Mutational analysis of a nanobody against a phosphate transport regulator

The starting design is a 125-residue nanobody (VHH) modelled against helices of a phosphate transport regulator from Muribaculaceae. Each chain is numbered sequentially, without an antibody numbering scheme.

Target sequence: MSFFSFLRTSGDKIFPYFEKQASCFVSAAGHLADLVRVNDISERRNHYRNIKLCETQGDAVITTLYEEMVEIKSTPFDRADVQALAAMLDDFLDMINDSAKRIIIYLPKRIDSQIIELADYIKEDAVVLESLLAQLKFLGKRPMQVLQQCERITQIEHASDDVFGEYMTFLFENEKDAIELVKYKNIVEAFEDTTDCAKEVSGLIRKIAMEK

Starting nanobody: EVQLLESGGGLVQPGGSLRLSCAASGRTSRIRSMGWFRQAPGKGREFVATISWSKGDTYYGDSVKGRFTISRDNSKNTAYLQMNSLRAEDTAVYYCAARPGSKLVFGSELLVKYWGQGTQVTVSS

A model of the two together, with the target as the first chain:
């Protein structure tokens, strides 16, 4: 093993951090999808507690990555993009946590099917992002697979925007309790912001993959 | 959909003070932190300060630590930068910046999603 092999291997240390971040937001998104399907408040609070644990673990991962980057001499792609990607992945996890927190704080009287559908889109975004991050270590070798998966996240964002718009129409036409309407609106706005964040993450991944 | 409007720039003598304001409007739920960058003539954009919206945690660039204070008023969706003990090298266009993340990591302009148009601060006798 040569000294130059060691330097390249040191830079490859960043990929496990992205995979750890992905493990956190996949777990959090799974809990969110479960949270919106249970009626018991104690069960919802248990799912939220697990989502909060994921968010805390993600905070530790990004902190450790930045500490490690002081010692890494070269990165496999632009150092600024490594830092930006890690921050945007943390944003996605934070938004999943915020979405669950809003349900726990607002205590809506019901969970409509549109909220469940958006939670499922967030979960699919998480799984697709996990796959994209796992492919980053093969930079430039599999560009069509990366492009196809980035396109899937764009499709999810479009579908999520459609569900959001339809639900807003439904709420303003049918929900007579203004306080409940505000709860549902603020909850789904957080969910829609989460799918938008996933699209922005995929855009940065696409940029990185196309530039090598 | 998110607009940032800066105010409070101007001409000030060395050792003086200025207070910058940045009011956010539009879909402000997309903002989880706000901050300031500056660009002096002939130089790149430099991180000044950032504040998280929910917790109020702050980070400062090394060149302004101890002299500048960032604060926020969540009811007005406004961030403030109190600039004390101003020096000639503080002369720059100051840009309000906002992002959807609450973490105060890096001071990197790559993470900024929304920019203001900038306000001029000139420190001169």
């Amino acid at each position: 093993m040569s000294f130059f092999s060691f330097l390249r291997t040191s830079g490859d240390k960043i990929f496990p951090y992205f995979e750890k971040q992905a493990s956190c937001f996949v777990s959090a998104a799974g809990h969110l999808a479960d949270l919106v399907r249970v009626n018991d408040i104690s069960e919802r609070r248990n799912h939220y507690r697990n989502i909060k644990l994921c968010e805390t673990q993600g905070d530790a991962v990004i902190t450790t990555l930045y500490e490690e980057m002081v010692e890494i001499k070269s990165t496999p792609f632009d150092r600024a993009d490594v830092q930006a990607l890690a921050a945007m992945l943390d944003d996605f996890l934070d938004m999943i946590n915020d979405s669950a927190k809003r349900i726990i704080i607002y205590l809506p009287k019901r969970i409509d099917s549109q909220i469940i559908e958006l939670a499922d889109y967030i979960k699919e975004d998480a799984v697709v992002l996990e796959s994209l991050l796992a492919q980053l270590k093969f930079l430039g070798k599999r560009p069509m697979q990366v492009l196809q998966q980035c396109e899937r996240i764009t499709q999810i964002e479009h579908a999520s925007d459609d569900v959001f718009g339809e639900y807003m129409t439904f709420l303003f036409e049918n929900e007579k309790d203004a306080i409940e309407l505000v709860k549902y609106k603020n909850i789904v706005e957080a969910f829609e912001d989460t799918t938008d964040c996933a699209k922005e993450v995929s855009g940065l991944i696409r940029k990185i993959a196309m530039e090598k | 959909e998110v607009q940032l409007l800066e105010s409070g720039g101007g001409l000030v003598q060395p050792g003086g003070s200025l207070r910058l304001s940045c009011a956010a409007s539009g879909r402000t739920s997309r903002i989880r932190s706000m901050g300031w960058f500056r660009q002096a003539p002939g130089k790149g954009r430099e991180f000044v300060a950032t504040i998280s919206w929910s917790k109020g945690d702050t980070y400062y660039g090394d060149s302004v630590k101890g002299r500048f204070t960032i604060s926020r008023d969540n009811s007005k969706n406004t961030a403030y930068l109190q600039m004390n003990s101003l020096r000639a090298e503080d002369t720059a266009v100051y840009y309000c910046a906002a992002r959807p993340g609450s973490k105060l990591v890096f001071g990197s302009e790559l993470l900024v999603k929304y920019w203001g148009q900038g306000t001029q601060v000139t420190v001169s006798s």

The nanobody sits on a largely acidic surface. Its CDR1 residues Arg27 and Arg30 pair with target Glu192 and Asp193, and Arg32 with target Asp98. CDR3 adds salt bridges from Arg99, Lys103 and Lys113, and nonpolar contacts from Pro100, Val105, Phe106, Leu110 and Leu111.

All structures are computed, and every binding outcome is a prediction drawn from a modelled interface, not a measurement. Each round mutates the template, meaning the best design so far, and is compared with it.

Round 1. The binder with Phe106Gly/Lys113Asp is expected to bind less avidly than the template. In CDR3, Phe106 rests against target Tyr66 and Gln83, while Lys113 pairs with target Asp196 and Glu200. The variant has no reliable pose, and either ring removal or charge reversal could be responsible.

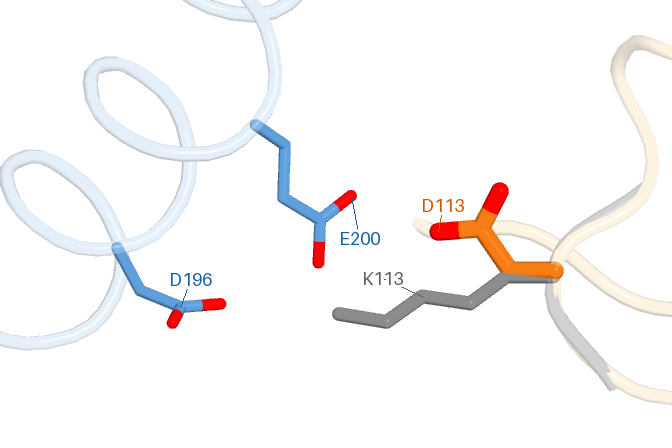
Lys113Asp near target Asp196 and Glu200, with the variant overlaid on the earlier pose (old side chain gray, new orange, target residues blue). The close-ups each come from a single predicted structure, whose polar contacts are dashed; the discussion ignores those that don't recur across predictions.

Round 2. With Arg30Lys, predicted affinity stays about where it was. Lysine keeps the salt bridge to target Asp193 but loses that to Glu192, suggesting that a simpler charge pairing suffices here. The template is unchanged.

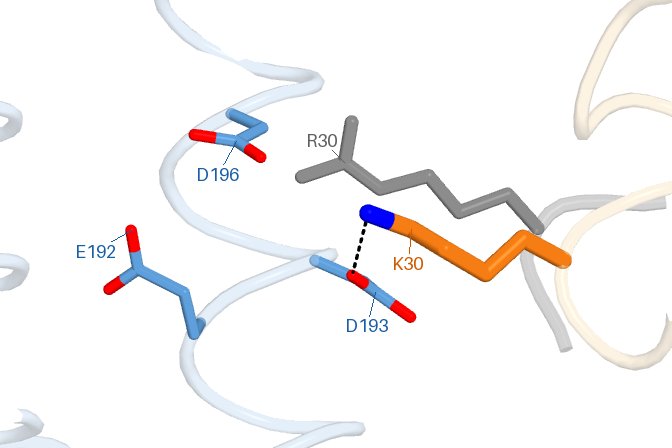
Arg30Lys with target Glu192, Asp193 and Asp196.

Round 3. The binder receives Lys103His, and the predicted outcome is a decline. Lys103 pairs with target Asp59 and lies against Asp90. Histidine, shorter and mostly neutral, probably cannot replace that pairing, although the variant's placement is too uncertain to show this.

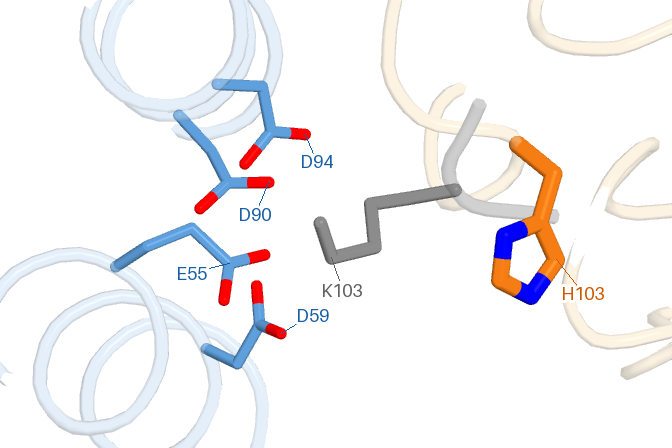
Lys103His with target Glu55, Asp59, Asp90 and Asp94.

Round 4. As for Arg99Lys/Leu110Phe, the binder ends up binding worse in the model, without a dependable pose. Lysine may reach target Asp91 less well than arginine does, or phenylalanine may crowd target Ala80 and Ala84, where the leucine sits.

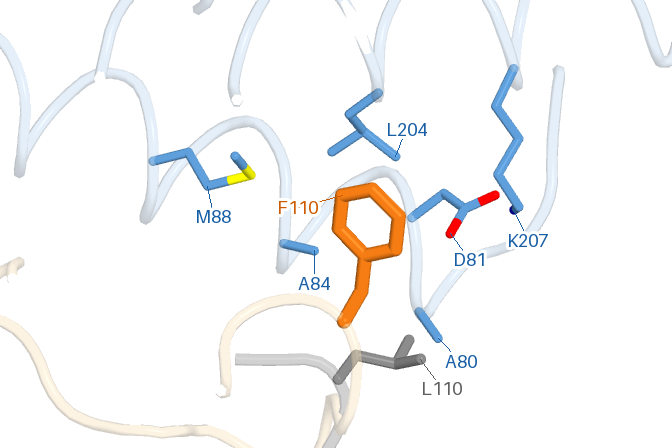
Leu110Phe with target Ala80, Asp81, Ala84 and Met88.

Round 5. Arg32Lys/Arg99Tyr, when placed in the template, shifts predicted binding unfavorably. The arginines pair with target Asp98 and Asp91, respectively. Lysine keeps the charge whereas tyrosine removes it, making position 99 the likelier cause, but the mutations are not separated and the pose is uncertain.

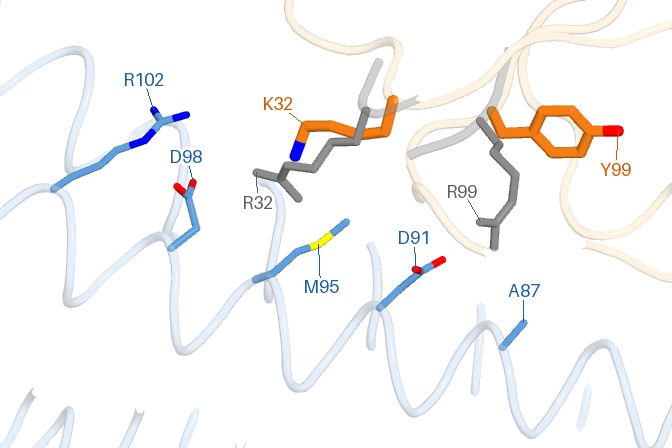
Arg32Lys/Arg99Tyr with target Asp91, Met95, Asp98 and Arg102.

Round 6. Following Lys113Asp alone, the target is expected to be bound worse, and no convincing pose emerges. Half of the round 1 pair is thus harmful by itself, presumably because a carboxylate replaces the positive partner of target Asp196 and Glu200.

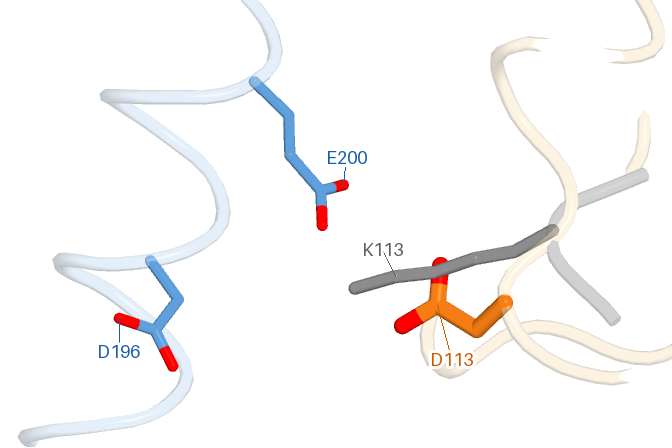
Lys113Asp with target Asp196 and Glu200.

Round 7. The binder with Ser33Ile/Ser102Arg is predicted to bind more avidly and becomes the template. Ser102 only grazes target Asp94, whereas arginine forms salt bridges with target Glu55, Asp59, Asp90 and Asp94. Binder Lys103 gains contact with target Ile62, while binder Arg32 leaves both target Asp98 and the like-charged target Arg102. Position 33 has no stable contact before or after, so filling the acidic cluster is the plausible, though not isolated, cause.

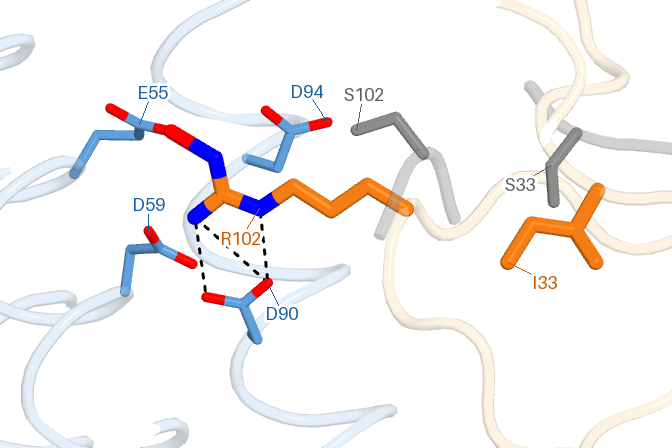
Ser33Ile/Ser102Arg with target Glu55, Asp59, Asp90 and Asp94.

Round 8. With Asp57Ser/Phe106Gly/Ser108Asn, predicted affinity rises, and all three mutations are carried forward. Ser108 merely brushes target Ala84, but asparagine hydrogen-bonds to the backbone of target Ala80. Position 57 in CDR2 and, by now, position 106 make no consistent contact with either side chain. Binder Val105 and Leu110 gain packing on target Gln83 and Ala84, respectively, while Leu111 loses target Met88. The new hydrogen bond may help, but the credit cannot be divided.

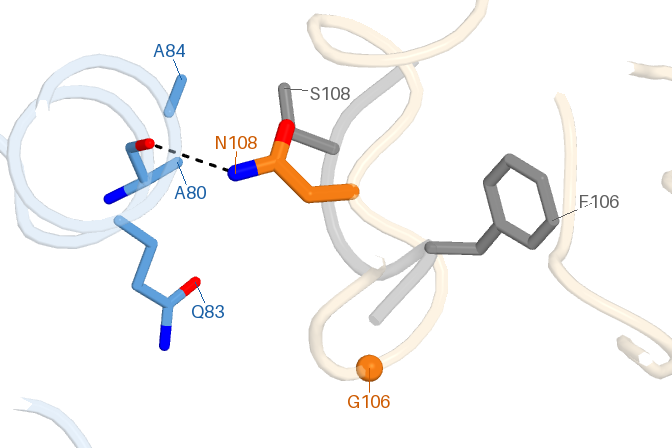
Phe106Gly/Ser108Asn with target Ala80, Gln83 and Ala84, the old binder overlaid on the new pose.

Round 9. The binder receives Gly101Ser/Val105Ile/Leu111Asp, and the predicted outcome is a steep decline, with no reliable pose. In the template, Gly101 skims target Asp91, Val105 meets target Tyr66 and Gln83, and Leu111 covers target Ala84 and Ala87. Placing a charge against those alanines seems the costliest change, though the added bulk elsewhere may contribute.

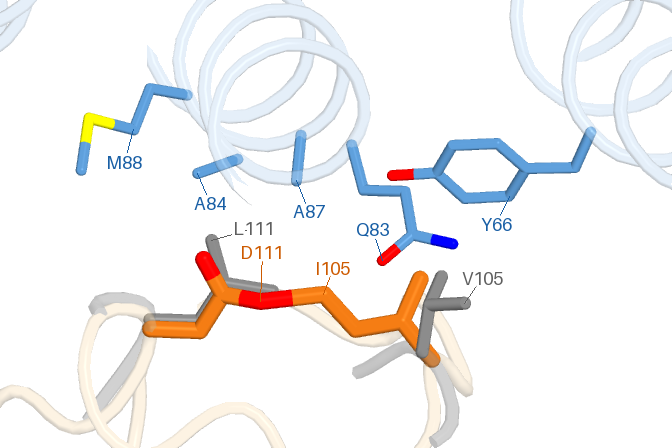
Val105Ile/Leu111Asp with target Tyr66, Gln83, Ala84 and Ala87, the variant overlaid on the earlier pose.

Round 10. As for Arg27Tyr/Ser29Ala/Lys103Asn, the binder ends up with weaker predicted binding. Position 27 trades salt bridges to target Glu189 and Asp193 for a hydrogen bond to target Arg102, which position 29 no longer grazes. Position 103 gives up target Asp59, Ile62 and Thr63 for a hydrogen bond to Asp90. Neutral hydrogen bonds appear to be poor replacements for these charge pairs.

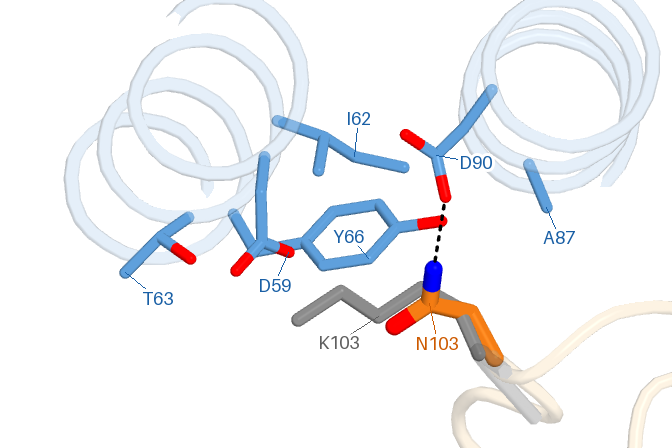
Lys103Asn with target Asp59, Ile62, Thr63 and Asp90.

Round 11. Leu104Glu, when placed in the template, shifts predicted binding favorably and is retained. Neither side chain at this CDR3 position holds a target contact. In CDR1, Arg27 gains a hydrogen bond to the backbone of target Glu189, and Arg30 gains packing against target Asp193. The effect seems indirect, and the contacts do not explain how it arises.

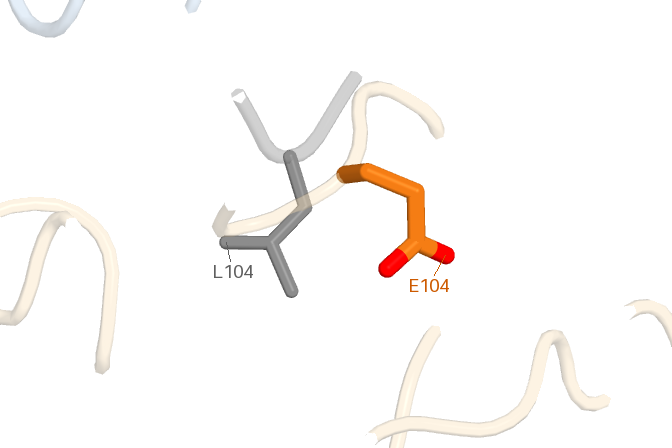
Leu104Glu, with no target residue close enough to be drawn.

Round 12. Following Ser29Phe, the target is expected to be bound worse. The ring lies against target Arg102, which serine scarcely reaches, but binder Arg27 loses its hydrogen bond to the Glu189 backbone of the target. The extra bulk may unsettle CDR1.

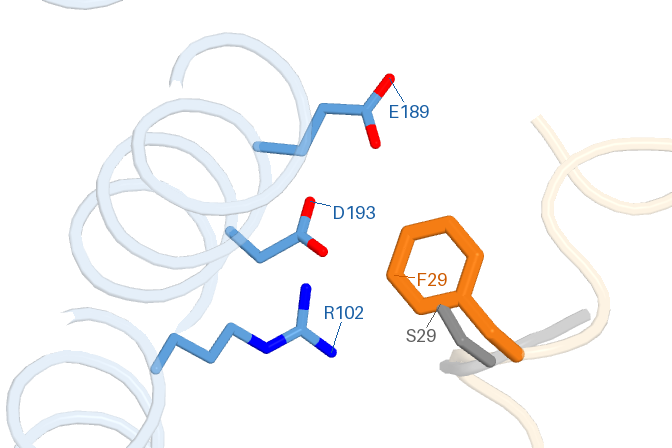
Ser29Phe with target Arg102, Glu189 and Asp193.

Round 13. The binder with Arg30Gly/Arg99Asp is predicted to bind far less avidly, and its placement becomes uncertain. Glycine cannot keep the salt bridges to target Glu192 and Asp193, and aspartate would face a like charge in target Asp91. Both plausibly contribute.

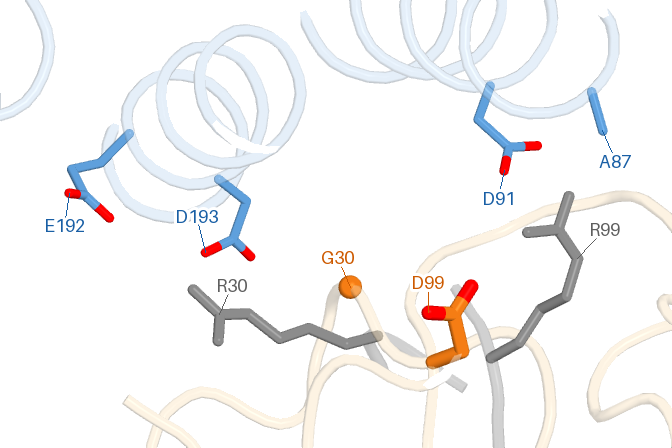
Arg30Gly/Arg99Asp with target Asp91, Glu192 and Asp193.

Round 14. With Arg32Pro/Arg102Pro/Lys103Arg, predicted affinity falls sharply. Position 32 loses the salt bridge it has by now formed with target Asp94, and Pro102 only skirts target Asp91 and Asp94. Binder Arg27 also loses its backbone hydrogen bond. Since Arg103 preserves contact with target Asp59 and Ile62, the prolines are the likelier cause, removing charge and perhaps distorting the loops.

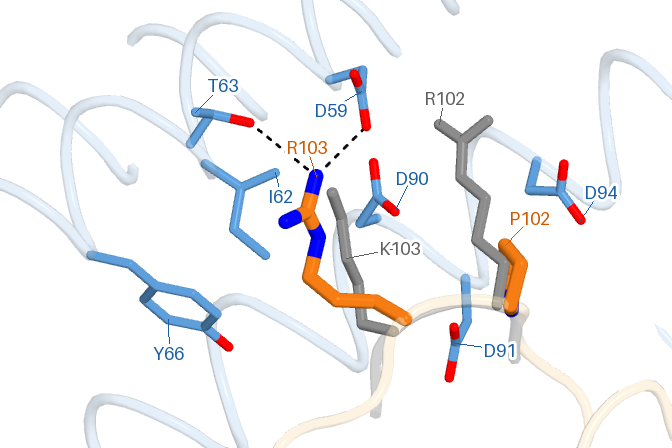
Arg102Pro/Lys103Arg with target Asp59, Ile62, Asp90, Asp91 and Asp94.

Round 15. The binder receives Pro100Trp, and the predicted outcome is essentially no change. Tryptophan keeps the proline's contact with target Met95 and extends to Asp196 and Cys197. The site evidently has room, but the wider contact brings no clear benefit, and proline stays.

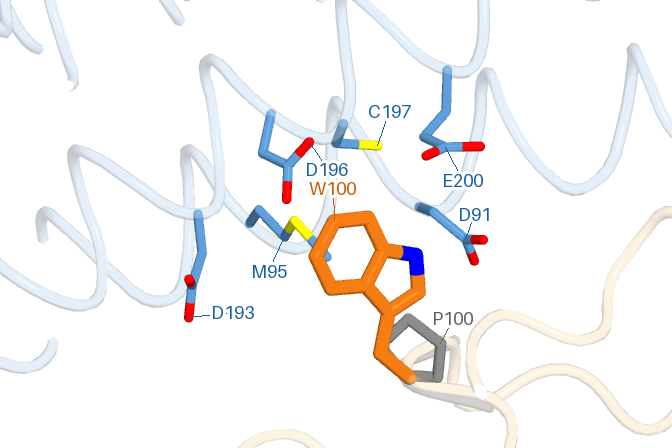
Pro100Trp with target Met95, Asp196 and Cys197.

Round 16. As for Arg27Tyr/Asn108Tyr/Lys113Asn, the binder ends up binding far worse in the model, with no trustworthy pose. The mutations remove the positive partners of target Glu192, Asp193, Asp196 and Glu200, along with the amide bonded to target Ala80. Their individual costs cannot be distinguished.

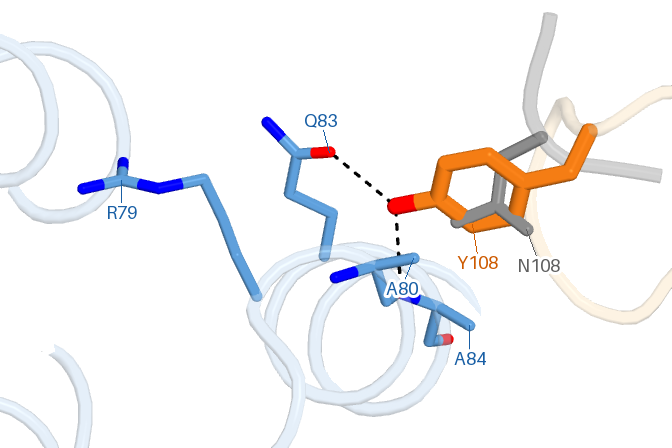
Asn108Tyr with target Arg79, Ala80, Gln83 and Ala84.

Round 17. Asn108Lys, when placed in the template, shifts predicted binding very unfavorably. Lysine hydrogen-bonds to target Gln83 instead of the Ala80 backbone and finds no salt bridge. This site appears to suit a compact, neutral polar residue, so added positive charge is not useful everywhere.

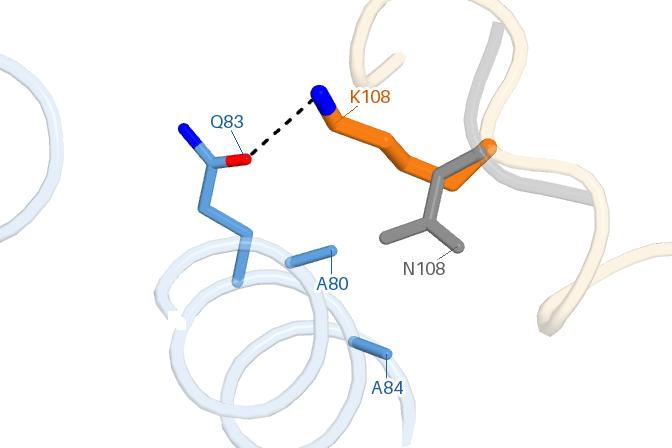
Asn108Lys with target Ala80, Gln83 and Ala84.

The best design overall is the round 11 template, carrying Ser33Ile/Asp57Ser/Ser102Arg/Leu104Glu/Phe106Gly/Ser108Asn. It is predicted to bind far better than the starting design, and its interface is modelled with confidence.

Final nanobody: EVQLLESGGGLVQPGGSLRLSCAASGRTSRIRIMGWFRQAPGKGREFVATISWSKGSTYYGDSVKGRFTISRDNSKNTAYLQMNSLRAEDTAVYYCAARPGRKEVGGNELLVKYWGQGTQVTVSS

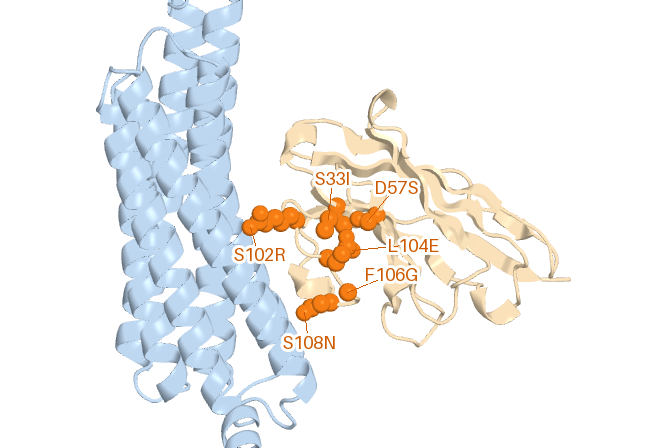
The final complex, with the target pale blue, the binder pale orange and side chains that differ from the start as orange spheres.

The predictions favor positive side chains placed directly opposite the target's carboxylates. In CDR3, Arg102 fills the cluster of target Glu55, Asp59, Asp90 and Asp94, Lys103 also pairs with Asp59, Arg99 meets target Asp91, and Lys113 meets target Asp196 and Glu200. In CDR1, Arg27 and Arg30 engage target Glu192 and Asp193, with lysine tolerated at position 30, while Arg32 reaches target Asp94.

The less polar surface appears to suit leucines at binder positions 110 and 111, against target Ala84, Ala87 and Met88, and asparagine at 108, bonded to the target Ala80 backbone. Binder position 100 accepts proline or tryptophan over target Met95, and glutamate is favored over leucine at 104, outside direct contact. The predictions disfavor neutralizing or reversing the paired positive charges, phenylalanine at 29 and lysine at 108. Aspartate at 111 and prolines at 32 and 102 are also suspect, although they were tested only in combination.